Designing a minibinder against the bacterial S23 ribosomal protein

The target was the bacterial S23 ribosomal protein: MIELKSYRDLTVWQKSMDLVVICYQLTSQFPKTEIYGLSSQIQRAAVSIPANIAEGKGRNHLGDYIRHLSMANGSLKELETHLMIIGRLGYLKEQELKVTLNKCEEIGRMLHSLIEKLSQNKKG

The starting minibinder was: SFEEELSKYYSREEVEEIVKIIEKILKKHGLKGKAADDFKRAVLAFLKWAKKDNIPFDEAVKELKKI

All structures and binding effects described here were computed, not measured.

Round 1 changed the binder's F to I at position 46, K to N at 52 and D to R at 53. F46 had rested on the target's L10 and W13 and K52 on its G58, while D53 grazed its K57. With these substitutions, predicted binding came out weaker than for the starting design, which was kept. I46 met the target's W13 and P50, and R53 paired with its D9 but approached its positive K57. The binder shifted and lost a hydrogen bond to target Y24, perhaps outweighing the new salt bridge.

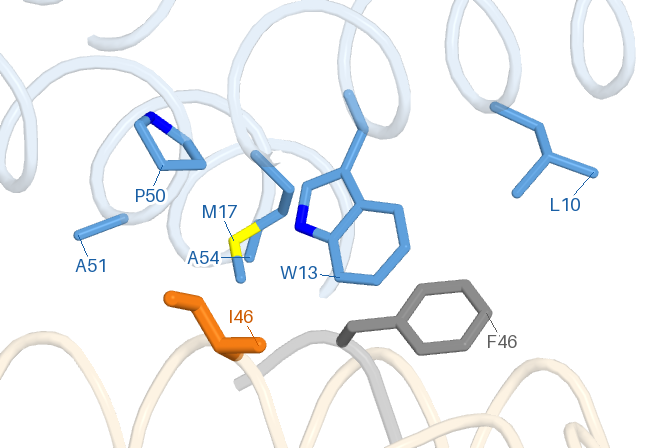
F to I at position 46 near target L10, W13 and P50, with the old side chain gray, the new one orange and target residues blue. In every panel, a dashed line is a polar contact in that particular model; only those that persist from model to model count as bonds in the text.

Round 2 tried F to W at position 39, V to A at 43 and E to Q at 59. F39 had covered the target's M17 and V21, V43 brushed its W13 and M17, and E59 had no lasting contact. In silico, affinity fell sharply, and the set was dropped. W39 kept only target M17, which A43 grazed, suggesting that a larger ring and a smaller neighbour fitted this hydrophobic patch poorly.

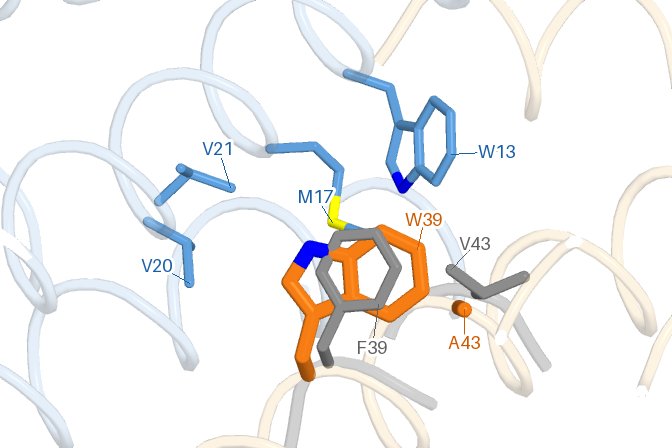
F to W at position 39 and V to A at 43, near target W13, M17 and V21.

Round 3 introduced W to H at position 49, E to W at 63 and K to N at 66. W49 had spanned the target's D9, L10, W13, A54 and K57, while E63 touched its L10 and K66 its Q14. The predicted binding outlook was strongly negative, so the starting design stayed. The variant could not be placed reliably, possibly because histidine offered much less surface than tryptophan.

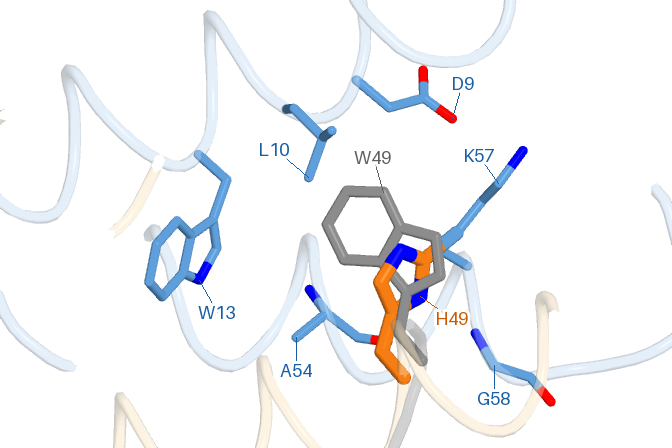
W to H at position 49, near target D9, L10, W13 and A54.

Round 4 revisited two of those contacts through W to K at position 49 and K to I at 66, adding E to M at 59, outside the interface. The variant was flagged for much lower predicted affinity and discarded. No dependable binding arrangement emerged, and a flexible, charged lysine was probably a poor replacement for the broad ring.

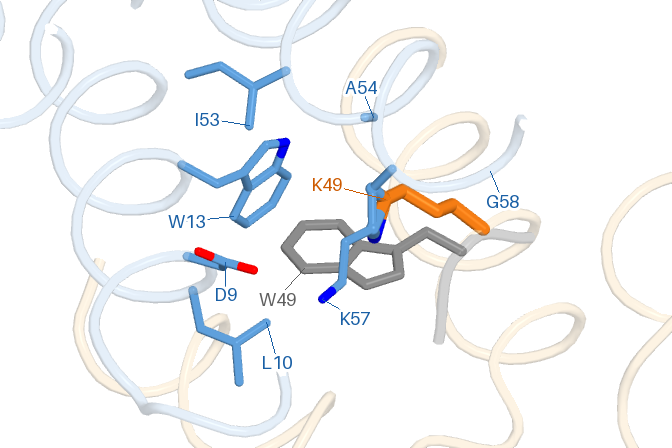
W to K at position 49, near target L10, W13 and K57.

Round 5 changed K to R at position 40, A to L at 42 and E to Q at 63. K40 had no regular partner, A42 touched only the target's M17, and E63 lay against its L10. In this binder, the set greatly boosted predicted binding, and it became the best design so far. L42, on helix 3, reached the target's M17, V20, V47, P50 and A51, while the other two positions gained no contacts. Leucine probably filled a hydrophobic hollow that alanine left open, although it was not tested alone.

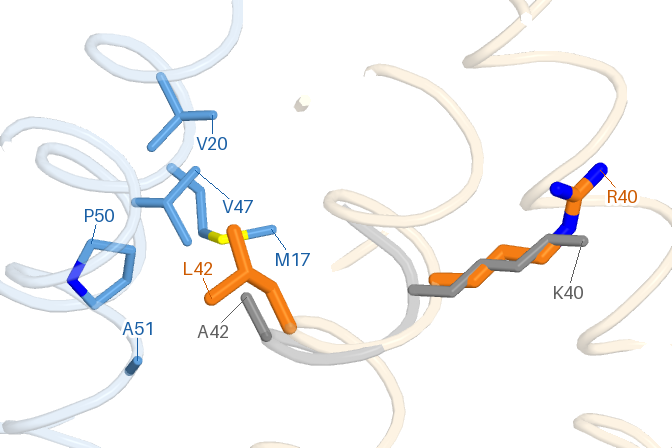
A to L at position 42 and K to R at 40, with target M17, V20, V47, P50 and A51.

Round 6 tested K to H at position 52, I to V at 55 and Q to K at 63. K52 had touched the target's G58, and the other two its L10. With these substitutions, predicted binding came out about equal to the best design so far, which was retained. V55 and K63 both kept target L10, and K63 added contact with its Q14 and a hydrogen bond to its T11. H52 made only glancing contact, so small gains and losses may have cancelled.

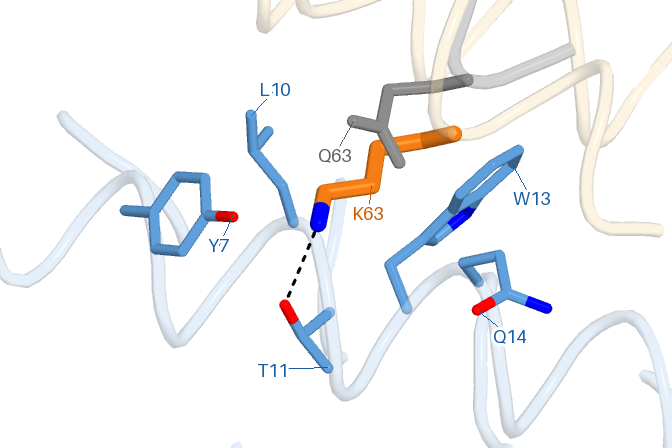
Q to K at position 63, near target L10, T11 and Q14.

Round 7 combined L to V at position 42, in the hollow, with R to K at 40 and A to V at 60, both clear of the target. In silico, the set lowered affinity, and it was not kept. V42 held the target's M17, P50 and A51 but lost its V20 and V47, suggesting that valine was too short.

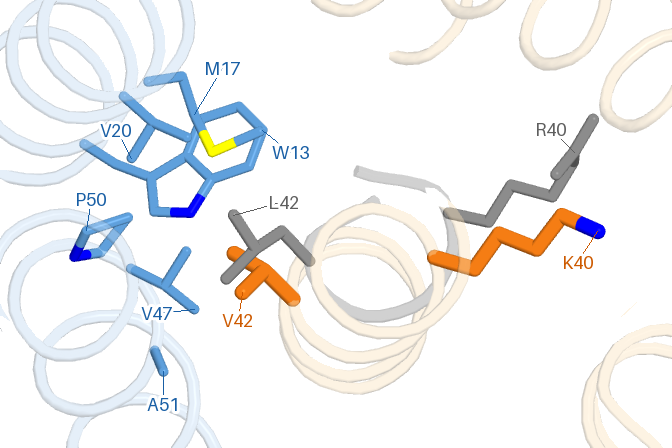
L to V at position 42 and R to K at 40, with target M17, V20 and V47.

Round 8 changed F to E at position 39, L to Q at 42 and D to P at 53. F39 had lain on the target's M17, L42 filled the hollow, and D53 formed a salt bridge with target K57. The predicted outlook was far poorer, and the variant was rejected. It had no reliable placement. Burying polar groups against hydrophobic residues was probably costly, and proline may have disturbed helix 3.

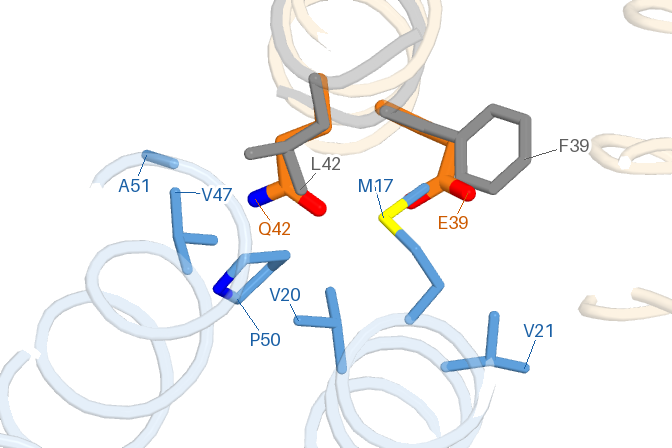
L to Q at position 42 and F to E at 39, overlaid on the earlier pose near target M17, V21 and V47.

Round 9 tried L to Y at position 42, A to I at 45 and K to Y at 66. L42 had occupied the hollow, A45 grazed the target's A54, and K66 touched its Q14. Predicted affinity was marked steeply down, so nothing was carried forward. I45 and Y66 kept the same partners, but Y42 lost the target's V20 and P50, perhaps because its rigid ring could not settle between them.

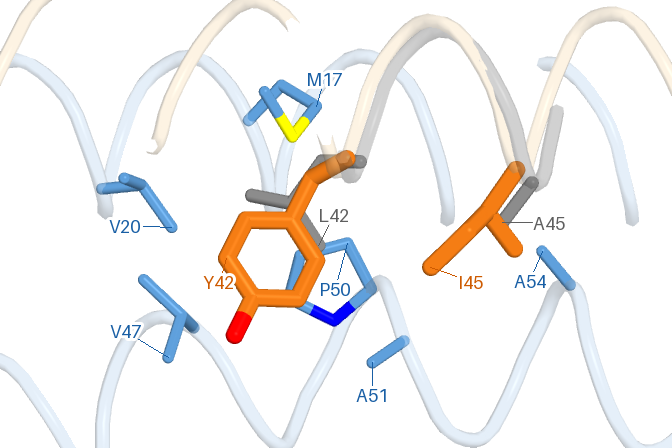
L to Y at position 42 and A to I at 45, near target V20, P50 and A54.

Round 10 introduced V to T at position 15, V to T at 43 and I to K at 55. V15 had no steady contact, V43 brushed the target's M17, and I55, in a loop, touched its L10. In this binder, the set improved predicted binding, giving a new best design so far. K55 kept target L10, reached its Y7 and formed a salt bridge with its D9, while binder P56 also met that tyrosine. The threonines made little or no contact. The charge pair may have helped, but its share could not be separated from theirs.

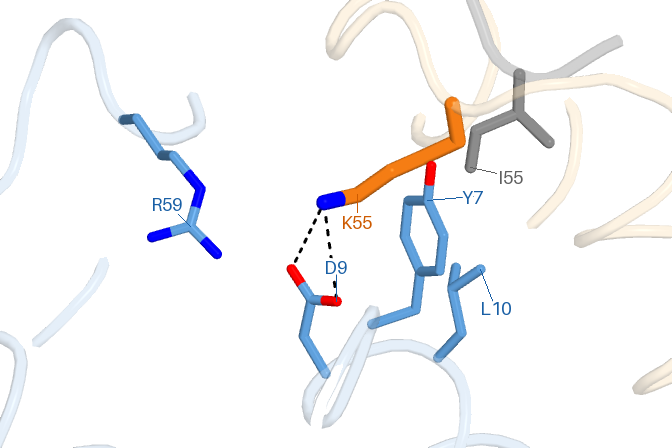
I to K at position 55, near target Y7, D9 and L10.

Round 11 changed K to G at position 34, A to R at 35 and D to N at 38. All three had engaged the target's Y24, with K34 and D38 hydrogen bonding to it. With these substitutions, predicted binding came out far weaker, and they were dropped. The binder took a different pose, with R35 and N38 engaging target E78. The contacts around target Y24 had probably helped hold helix 3 in place.

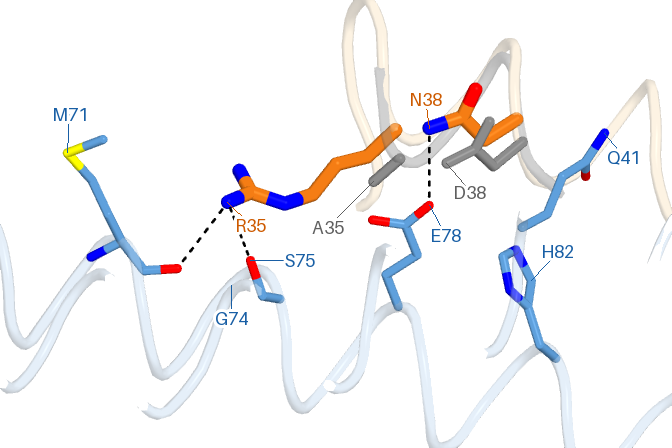
A to R at position 35 and D to N at 38 near target M71, S75 and E78, with the old binder overlaid on the variant's pose.

Round 12 tested L to F at position 31, L to M at 42 and E to D at 59. L31 had grazed the target's V21, L42 sat in the hollow, and E59 by now touched target Y7. In silico, affinity dropped heavily, and the set was discarded. F31 lay against the target's V21 and Y24, but M42 lost its A51 and D59 its Y7. Hydrogen bonds from binder H29 and K34 also disappeared, so the losses likely outweighed the added ring.

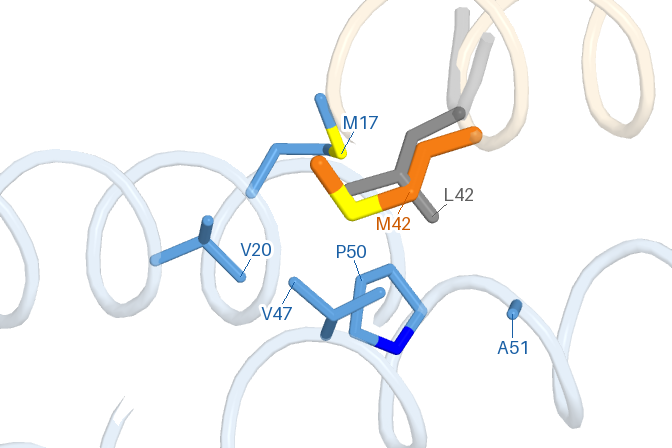
L to M at position 42, near target M17, V47 and A51.

Round 13 tried H to N at position 29, F to M at 39 and P to I at 56. H29 had contacted the target's V21 and Q25, F39 its M17 and V21, and P56 its Y7. The predicted binding outlook was negative, so the best design so far stood. All three kept their partners, and M39 added target V20. Binder W49 lost target Y65 and binder K55 lost target Y7, but other contacts formed, leaving no clear explanation.

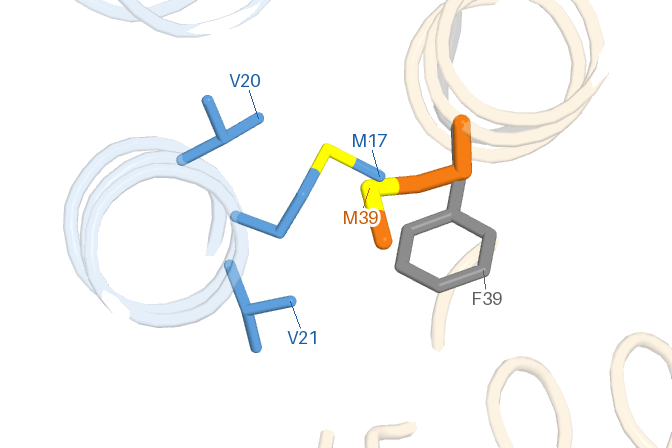
F to M at position 39, near target M17, V20 and V21.

Round 14 changed F to Y at position 39, L to F at 42 and F to H at 46. These had covered the target's M17 and V21, its hollow, and its L10 and W13, respectively. The set was flagged for a large fall in predicted affinity and rejected. No trustworthy pose was found, plausibly because of extra bulk in the hollow and polar groups on either side.

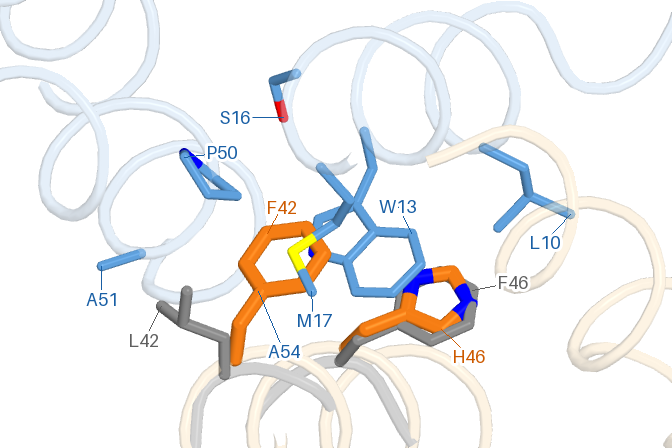
L to F at position 42 and F to H at 46, overlaid on the earlier pose near target W13, M17 and P50.

Round 15 introduced K to I at position 55, A to V at 60 and V to L at 61. K55 had engaged the target's Y7, D9 and L10, A60 grazed its L10, and V61 had no partner. In this binder, the set left predicted binding about the same and was not adopted. I55 kept only target L10, while binder W49 gained the target's W13, I53 and K57. The salt bridge therefore seemed dispensable, perhaps offset by that packing.

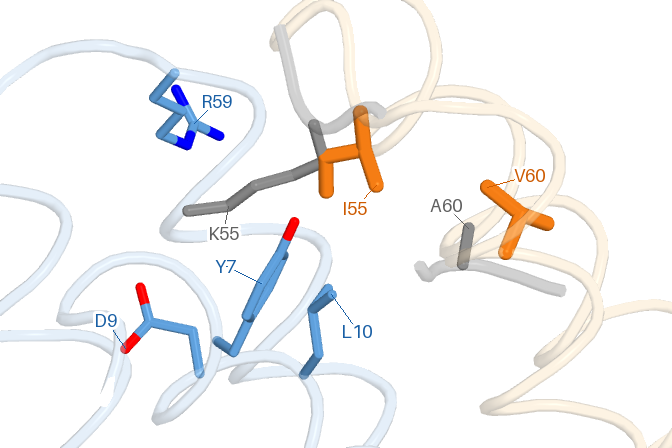
K to I at position 55 and A to V at 60, with target Y7, D9 and L10.

Round 16 tested D to M at position 38, W to I at 49 and P to M at 56. D38 had contacted the target's Y24 and V47, W49 its D9, L10, A54 and Y65, and P56 its Y7. With these substitutions, predicted binding came out much weaker, and they were set aside. The binder shifted and none of the new residues held a contact, probably because anchors at both ends of helix 3 were gone.

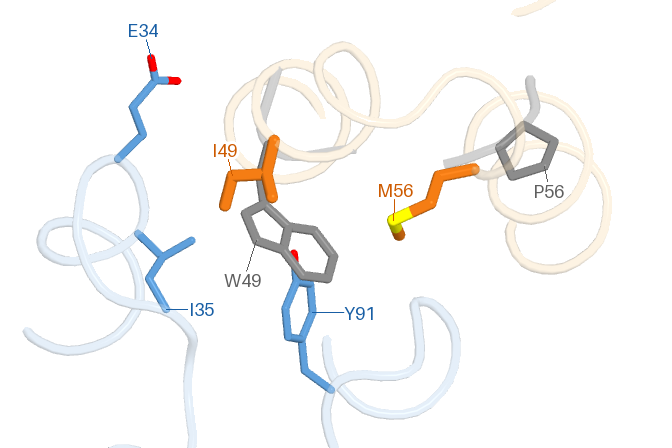
W to I at position 49 and P to M at 56, with target E34, I35 and Y91 and the old binder overlaid on the variant's pose.

Round 17 changed F to V at position 39, D to P at 53 and Q to I at 63. F39 had covered the target's M17 and V21, D53 sat near its similarly charged D9, and Q63 touched its L10 and Q14. In silico, affinity was far lower, and the set was dropped. I63 added target W13 and P53 removed the like-charge pairing, but V39 only grazed target M17. Lost aromatic packing, or strain from proline, likely dominated.

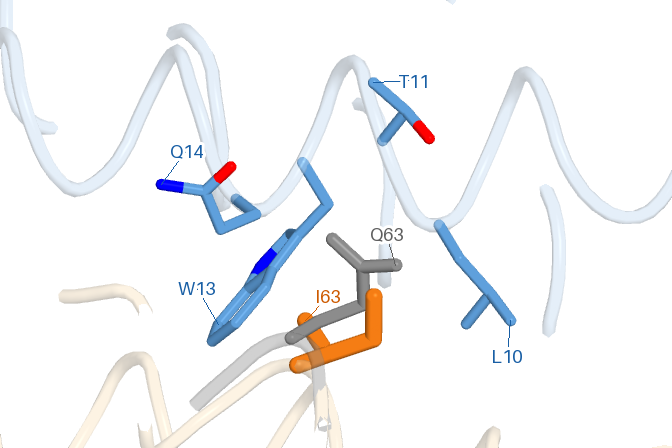
Q to I at position 63, near target L10, W13 and Q14.

Round 18 tried F to L at position 46, K to L at 66 and I to R at 67. F46 had rested on the target's L10 and W13, K66 on its Q14, and I67 on its W13 and M17. The predicted outlook was much worse, and the variant was not kept. Its position on the target was uncertain, possibly because target W13 lost an aromatic neighbour and had a hydrophobic one replaced by a charge.

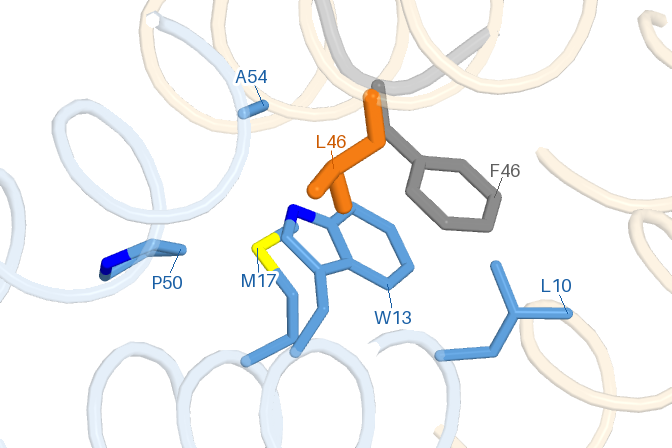
F to L at position 46, overlaid on the earlier pose near target L10, W13 and M17.

The best design overall came from round 10 and was predicted to bind far better than the start. It carried R40, L42 and Q63 from round 5, together with T15, T43 and K55: SFEEELSKYYSREETEEIVKIIEKILKKHGLKGKAADDFRRLTLAFLKWAKKDNKPFDEAVKQLKKI

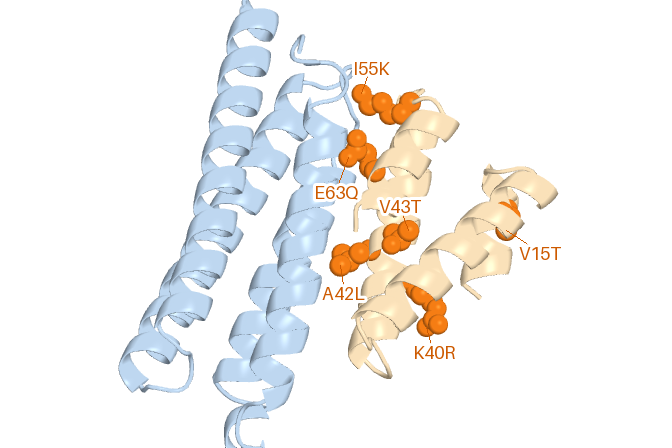
The final complex, with the target pale blue, the binder pale orange and side chains that differ from the start as orange spheres.

Because substitutions always came in groups, preferences at single positions remained inferences. The predictions favored a hydrophobic face on binder helix 3, with leucine at 42 in the hollow formed by the target's M17, V20, V47, P50 and A51. Around it they favored phenylalanine at 39 against the target's M17 and V21, phenylalanine at 46 against its L10 and W13, and tryptophan at 49 across its D9, L10 and A54. At the edges, they favored keeping binder K34 and D38 hydrogen bonded to target Y24 and, more tentatively, a hydrophobic residue at 67. Position 55 accepted lysine or isoleucine, and 63 glutamine or lysine. The predictions disfavored sets that put shorter, more flexible, aromatic or polar side chains at 42, replaced the rings at 39, 46 or 49, or removed the hydrogen bonds to target Y24.